# A helical minibinder against a tetratricopeptide repeat protein

A tyrosine flanked by two arginines stood out at the binding site of this target, a tetratricopeptide repeat protein from Nitrososphaerota. Beside it ran a hydrophobic surface rich in phenylalanine and isoleucine, across which a 79-residue minibinder laid two helices. The structures and binding effects described here were a prediction model's presumably sensible guesses, and none was measured.

Target sequence: MDCRLIEGEMGGECVERAGRSMWMLSEREFFKGFMNEIGGDLEDAVNQYLLDAEKCRREGRNIYASISYASAARCMKILGDYERAAKCYLMAANMLRALPSRYYGADRFIRERVSSYVIEALKLLATLSERD

Starting binder: NDEEFEKVLKAVEKFLKAWEKLDKFLEKNPDYDYDDDDKDDRRRRRRRGITEKLIKEVFDSSDVLDDAIDKYRRRRRRR

Co-folded model of the target and the binder:
């Protein structure tokens, strides 16, 4: 939790050489979600990824919001919460669909990613329907 | 053990750097040119190309990160 304790003993010079980008990024909820996920704490990872996604959405950073929603959905799928996972994949797709037309140079790539997220959501919903 | 974990750390570093590059480019290049016709096609085409590359790098690096996380998690389960 306290980054100073980690930095002060283990590598002040390493952090300095790694640069401010790594330090700034270590404070974002996406990085905290990532650390929880590799540590096996998937429910905490979901919470952190969702916090980052909502923060990015409010900031208008829809590409990053989509990635954080998809990361949360991945963890929810592993936890077996298919309904929430499908909703998060659809949120990820919606973040990309809300991008302004000024990103038209990436339009084909964006459409393909939207389709991928929608397909994942539909697969999860189909699985839930079969359980009924 | 350390090999798969190092791959994850490298992948997250690349993703976060791609994130920062796209953010900086978008801050320097606002949404619209005040010339709203096609007279400045070369500049608009160049901006479009850079934006596409940076967005692709963000998604490609996130996909590599997702794969690295998955491989790391699978290896830990075998223990």
């Amino acid at each position: 939790m306290d980054c100073r304790l980690i930095e002060g003993e283990m590598g002040g010079e390493c952090v300095e050489r790694a640069g401010r980008s790594m330090w700034m990024l270590s404070e974002r909820e996406f990085f905290k979600g990532f650390m929880n996920e590799i540590g096996g704490d998937l429910e905490d990872a979901v919470n952190q990824y969702l916090l980052d996604a909502e923060k990015c959405r409010r900031e208008g950073r829809n590409i990053y919001a989509s990635i954080s929603y998809a990361s949360a959905a991945r963890c929810m799928k592993i936890l077996g919460d298919y309904e929430r996972a499908a909703k998060c994949y659809l949120m990820a797709a919606n973040m990309l669909r809300a991008l302004p037309s000024r990103y038209y140079g990436a339009d084909r790539f964006i459409r393909e990613r939207v389709s991928s997220y929608v397909i994942e959501a539909l697969k999860l919903l189909a699985t839930l329907s079969e359980r009924d | 053990n350390d090999e798969e974990f190092e791959k994850v750390l490298k992948a997250v570093e690349k993703f976060l750097k791609a994130w920062e590059k796209l953010d900086k480019f978008l801050e320097k290049n606002p949404d619209y040119d005040y010339d709203d016709d096609d007279k400045d096609d070369r500049r608009r085409r160049r901006r479009r190309g850079i934006t596409e590359k940076l967005i692709k790098e963000v998604f490609d690096s996130s996909d590599v990160l997702d794969d690295a996380i998955d491989k790391y998690r699978r290896r830990r389960r075998r223990r």

The binder's first helix covered that tyrosine, target Tyr64, along with target Phe30, Phe31 and Phe34. Its second helix ran from the target's Tyr103 loop to target Ile38. Each variant was made from, and compared with, the baseline, meaning the best design up to that point.

## The first helix and the edges of the site

The first variant put leucine in place of Phe15, which lay against target Phe30 and Ile67, and alanine in place of Asp23, which bonded to target Arg61 and Tyr64. It scored below the baseline. Leucine no longer reached Ile67, and alanine lost the Arg61 salt bridge, keeping only a backbone hydrogen bond to Tyr64. Either loss could have been responsible.

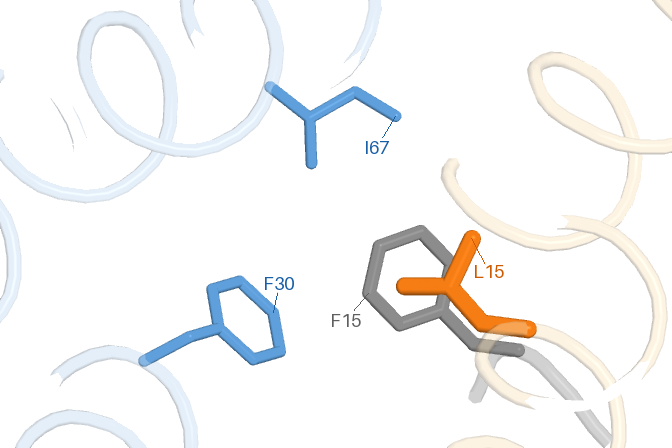
Leucine (orange) in place of binder Phe15 (gray), with target Phe30 and Ile67 (blue). Throughout, dashed lines are the polar contacts of just the one model drawn; some don't hold up in repeat predictions, and the text doesn't count them.

Next came isoleucine in place of Val12, which touched target Phe31 and Phe34, and tryptophan in place of Phe15, over target Phe30 and Ile67. The calculation strongly disfavored the pair. No reliable pose emerged, perhaps because this aromatic patch had little room for added bulk.

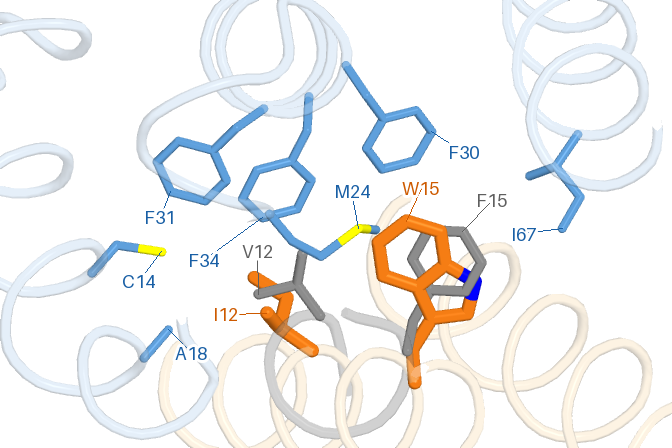
Isoleucine and tryptophan in place of binder Val12 and Phe15, near target Phe30, Phe31, Phe34 and Ile67.

Threonine went in place of Asp31, a loop residue salt-bridged to target Arg102, and leucine in place of Tyr72, which rested on target Ile38. These swaps were predicted to be harmless, but brought no gain and were not kept. Threonine made a backbone hydrogen bond to target Tyr103, possibly offsetting the lost bridge, while leucine still covered Ile38.

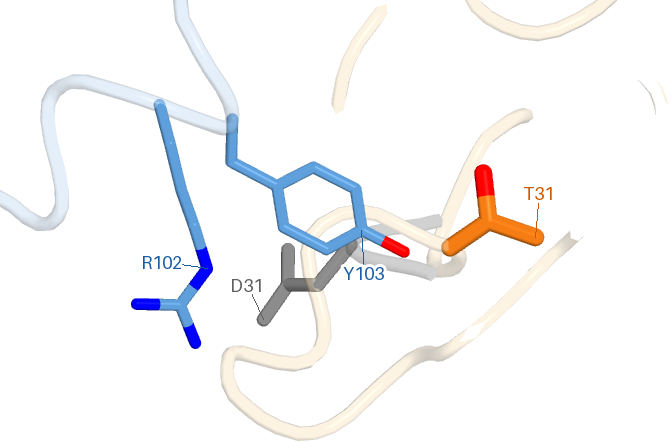
Threonine in place of binder Asp31, with target Arg102 and Tyr103.

Glutamine in place of Glu20, which hydrogen-bonded to target Ser21, came with aspartate in place of Glu52, which lay along target Gly105 and Ala106. The variant scored about level with the baseline and was set aside. Glutamine met target Met22, and the shorter aspartate only grazed target Tyr103, suggesting that neither original contact was essential.

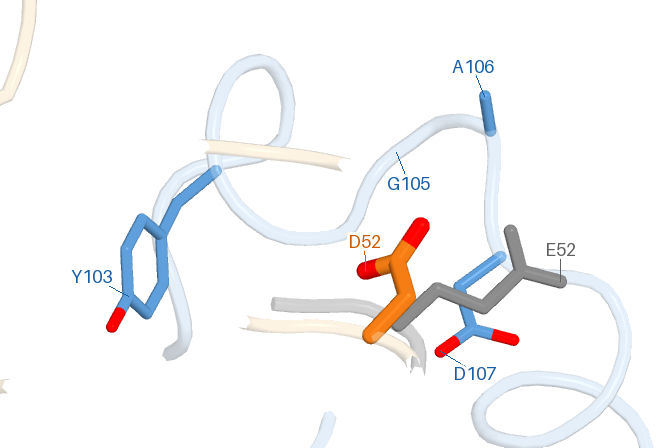
Aspartate in place of binder Glu52, with target Tyr103, Gly105, Ala106 and Asp107.

## Around target Tyr64

Isoleucine was tried in place of Leu22, which leaned on target Tyr64, with tyrosine in place of Asp23, the partner of target Arg61 and Tyr64. This was predicted to be very harmful. The binder could not be placed with confidence, and exchanging a small acid for a large neutral ring beside an arginine was one plausible cause.

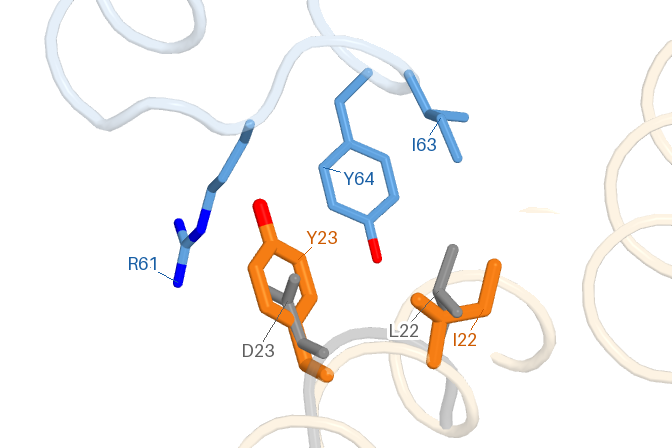
Isoleucine and tyrosine in place of binder Leu22 and Asp23, laid onto the earlier pose beside target Arg61, Ile63 and Tyr64.

Another variant had phenylalanine in place of both Val8, which touched target Phe34, and Leu22, which touched target Tyr64. It was disfavored by the calculation. The rings may have crowded sites fitted to smaller side chains, but the pose was too uncertain to tell.

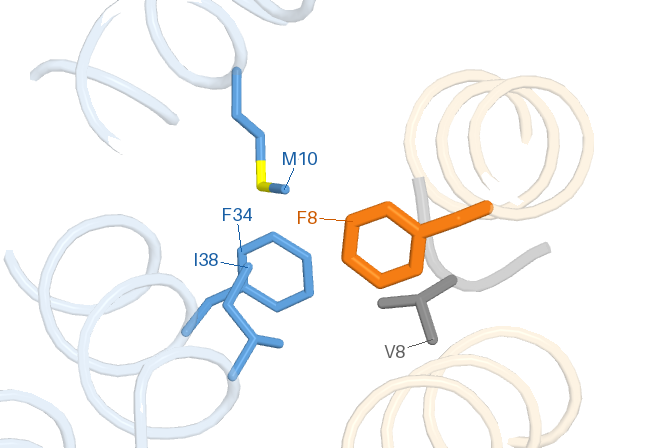
Phenylalanine in place of binder Val8, with target Met10, Phe34 and Ile38.

Glutamate then went in place of Trp19, which lay against target Arg28, Phe30 and Tyr64, and glutamine in place of Arg48, which touched target Gly105. The variant scored far above the baseline and replaced it. Glutamate formed a salt bridge with Arg28 while keeping the packing and backbone hydrogen bond to Tyr64, and glutamine stayed on Gly105. The pose shifted, bringing binder Val12 and Leu16 onto target Trp23. Giving Arg28 an opposite charge was an attractive explanation, although neither swap was tested alone.

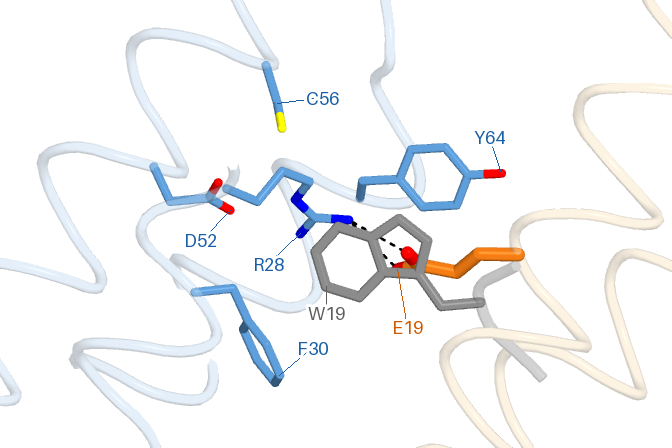
Glutamate in place of binder Trp19, with target Arg28, Phe30 and Tyr64 among its neighbors.

## The target's Tyr103 loop and the outer contacts

Valine in place of Ile55, which sat on target Ile63 and Tyr103, was paired with histidine in place of Tyr72, on target Ile38. Together they were predicted to be harmful. Valine kept its partners and added target Ala106 and Phe109, and histidine still met Ile38, so the contacts did not explain the decline.

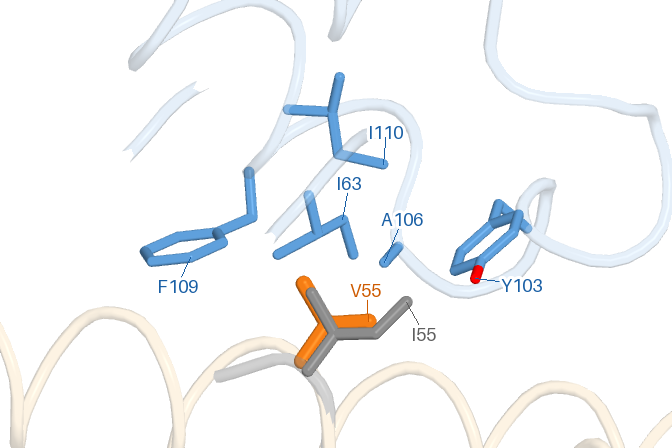
Valine in place of binder Ile55, with target Ile63, Tyr103, Ala106, Phe109 and Ile110.

In the binder's loop, glycine went in place of Pro30, which brushed target Arg102, and serine in place of Asp31, which rested against it. The calculation had no real preference, and the baseline stood. Glycine skimmed target Tyr103 and serine made a backbone hydrogen bond to it, as threonine had, suggesting an adaptable stretch of loop.

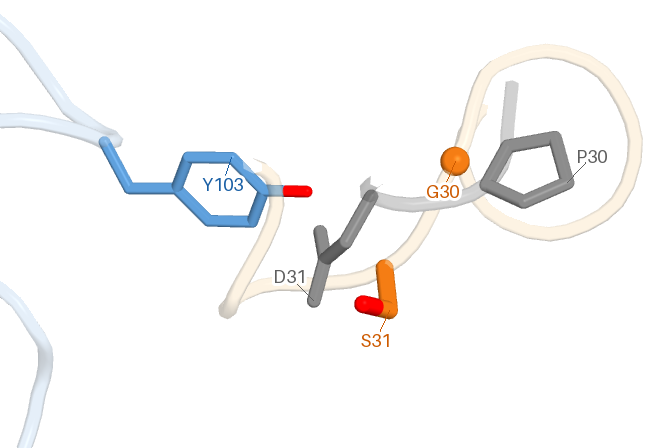
Glycine and serine in place of binder Pro30 and Asp31 near target Tyr103, with the old binder laid onto the new pose.

Tryptophan in place of Asp23, still bonded to target Arg61 and Tyr64, accompanied tyrosine in place of Glu52, on target Gly105 and Ala106. The result scored far below the baseline. Tryptophan touched Arg61 and Tyr64 but made neither the salt bridge nor the hydrogen bond, while tyrosine traded Gly105 for target Phe109. Packing probably could not substitute for the aspartate's polar bonds, though the tyrosine may have contributed.

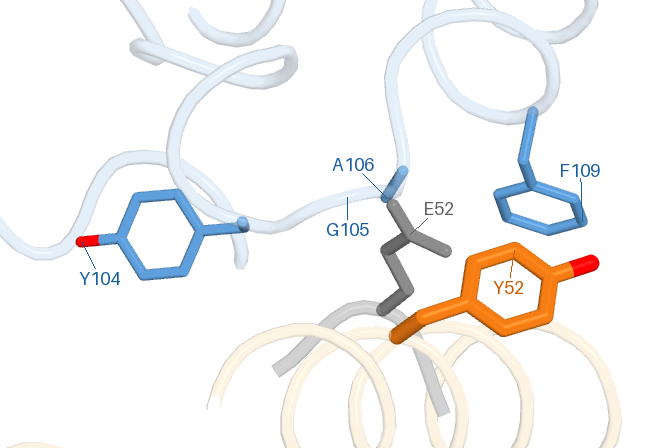
Tyrosine in place of binder Glu52, with target Tyr104, Gly105, Ala106 and Phe109.

Arginine was put in place of Glu6, which paired with target Arg17, and alanine in place of Pro30, at the fringe of target Arg102. The combination was predicted to be harmless, and the baseline was retained. Neither new residue held a steady target contact, but binder Glu13 gained packing and a hydrogen bond with target Trp23, which may have compensated.

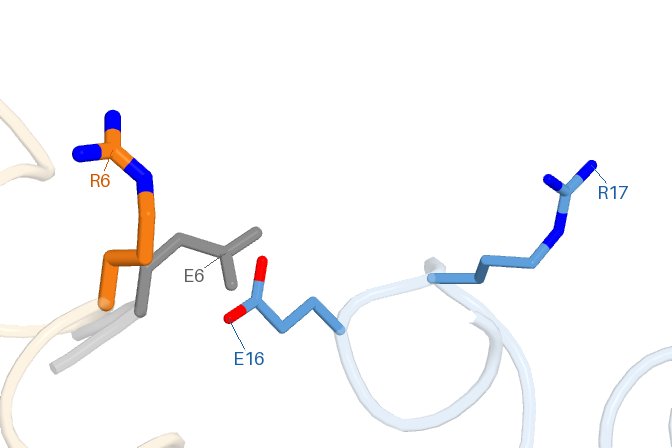
Arginine in place of binder Glu6, with target Glu16 and Arg17.

## The hydrophobic face and its polar rim

Glutamine in place of Glu19, the charge partner of target Arg28, came with leucine in place of Ile69, which contacted target Phe34, Glu37 and Ile38. The calculation disfavored this variant. The salt bridge became a hydrogen bond, leucine lost Glu37, and binder Val12 and Leu16 left target Trp23. The missing charge or the altered branching could each have mattered.

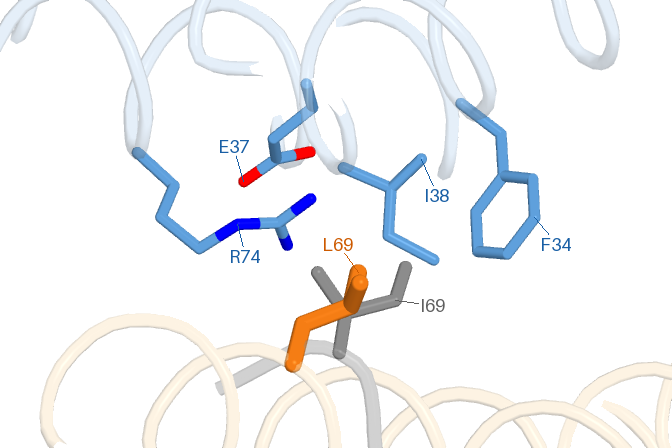
Leucine in place of binder Ile69, with target Phe34, Glu37, Ile38 and Arg74.

Proline went in place of Asp35, a loop residue with no lasting target contact, and aspartate in place of Ser62, which touched target Ile67. The pair was predicted to be helpful and entered the baseline. Proline stayed clear of the target and aspartate remained on Ile67, but binder Asp31 and Arg47 gained hydrogen bonds to target Ser101 and the Arg102 backbone, respectively. A stiffer loop might have helped, as might extra negative charge facing an arginine-rich site.

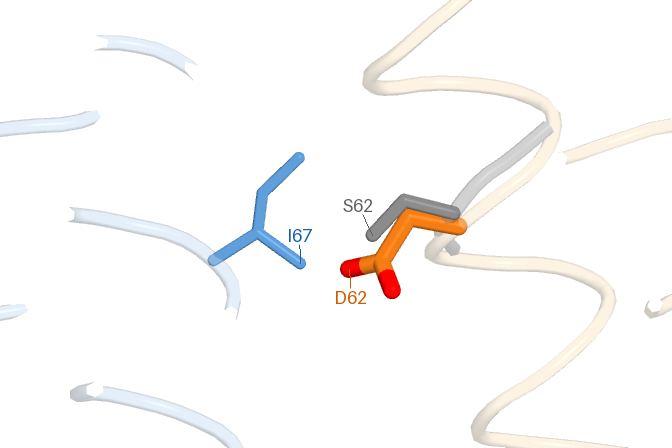
Aspartate in place of binder Ser62, with target Ile67.

Histidine was tried in place of Phe15, on target Phe30 and Ile67, with aspartate in place of Glu19, on target Arg28 and Tyr64. This scored below the new baseline. Aspartate preserved the salt bridge, whereas histidine, like leucine earlier, lost Ile67. That pointed toward the smaller, more polar ring, without excluding a cost from the shorter acid.

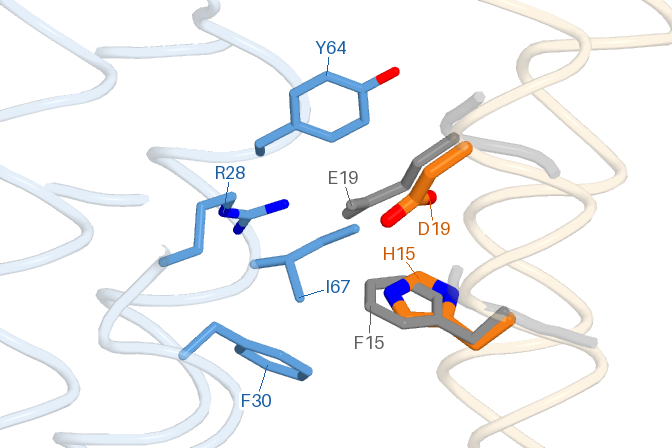
Histidine and aspartate in place of binder Phe15 and Glu19, with target Arg28, Phe30, Tyr64 and Ile67.

Methionine in place of Gln48, now against target Tyr104 and Gly105, was combined with valine in place of Ile69, against target Phe34 and Glu37. The swaps were predicted to be very harmful. Methionine lost Gly105, valine added target Ile38, and the pose shifted, taking the first helix off target Trp23. The cost may have come from reseating the whole binder.

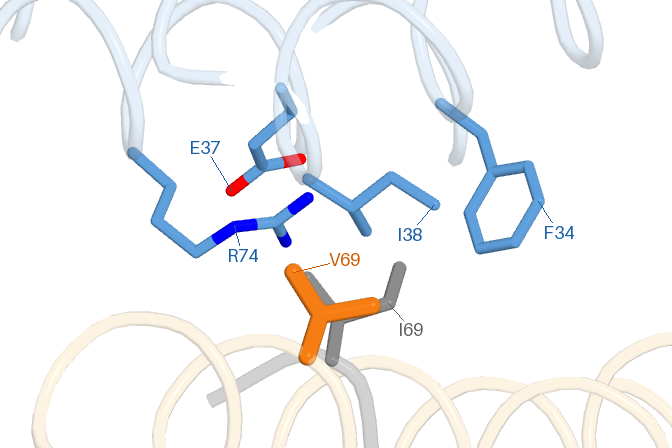
Valine in place of binder Ile69, with target Phe34, Glu37, Ile38 and Arg74.

Isoleucine went in place of Val8, on target Phe34, and asparagine in place of Gln48, on target Tyr104 and Gly105. Conservative as they looked, they were strongly disfavored. Isoleucine kept Phe34, but asparagine lost Gly105, and the binder's hydrogen bonds to target Ser101 and Arg102 disappeared. The shorter amide may have unsettled that end of the interface, or isoleucine may have crowded the other.

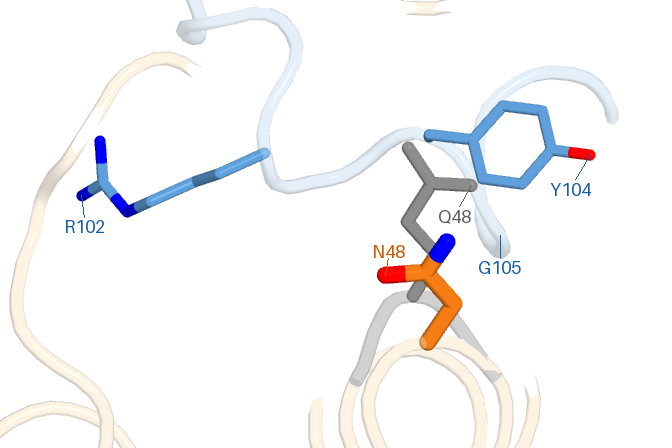
Asparagine in place of binder Gln48, with target Arg102, Tyr104 and Gly105.

Alanine in place of Val8, again on target Phe34, came with tyrosine in place of Phe15, which spanned target Phe30 and Ile67. The variant scored above the baseline and was carried forward. Both residues kept those partners, and binder Leu9 moved onto Phe34. Several first-helix contacts with target Trp23 vanished, so they were apparently dispensable. Alanine may have let the helix settle against Phe34, while tyrosine preserved the reach of a six-membered ring.

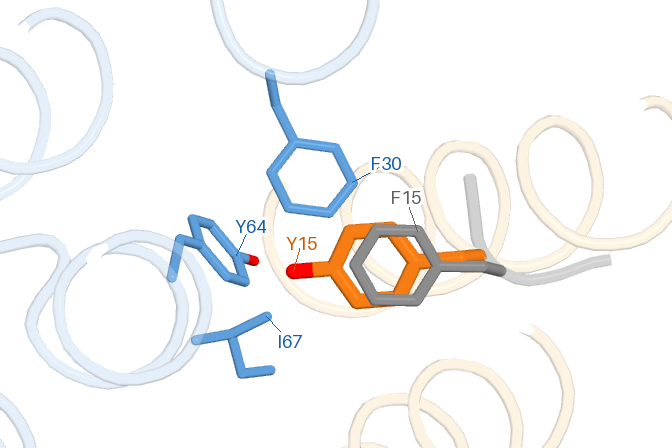
Tyrosine in place of binder Phe15, with target Phe30, Tyr64 and Ile67.

Methionine was put in place of Glu19, salt-bridged to target Arg28, and threonine in place of Tyr32, which lay on target Arg102. The calculation disfavored the pair. Methionine touched Arg28 and target Tyr64 without pairing charges, and threonine made no stable contact. A new salt bridge from binder Asp62 to target Arg113 seemingly could not cover those losses.

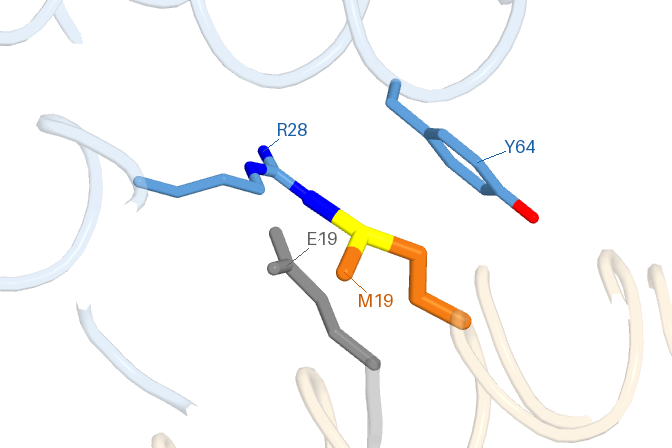
Methionine in place of binder Glu19, with target Arg28 and Tyr64.

## The whole interface

The best design carried Ala8, Tyr15, Glu19, Pro35, Gln48 and Asp62. It scored far above the starting binder, and its interface was predicted with confidence.

Final binder: NDEEFEKALKAVEKYLKAEEKLDKFLEKNPDYDYPDDDKDDRRRRRRQGITEKLIKEVFDSDDVLDDAIDKYRRRRRRR

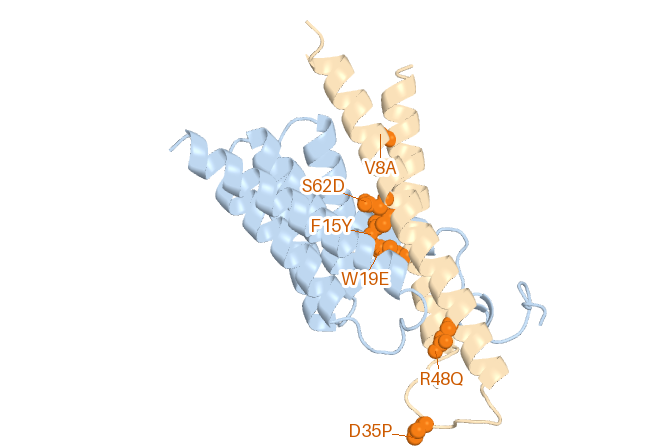
The final complex, with the target pale blue, the binder pale orange and side chains that differ from the start as orange spheres.

The predictions favored a snug hydrophobic center bordered by acids facing the target's arginines, though paired swaps left each single preference an inference. Around target Tyr64, they favored binder Glu19 opposite target Arg28 and binder Asp23 opposite target Arg61. On the hydrophobic face, they favored tyrosine or phenylalanine at binder position 15, spanning target Phe30 and Ile67, with a small residue at position 8 and isoleucine at 69 against target Phe34. Glutamine suited binder position 48, beside target Tyr104. Binder Phe59, in a largely hydrophobic pocket, and binder Asp63 and Asp66, paired with target Arg113 and Arg74, also carried the modelled interface but were never varied.

Binder positions 6, 20, 30 and 31 tolerated the swaps tried. The predictions argued against removing the charge at binder position 19 or 23, adding bulk at 8, 12 or 22, or giving position 15 a side chain too large for the patch or too short to reach target Ile67.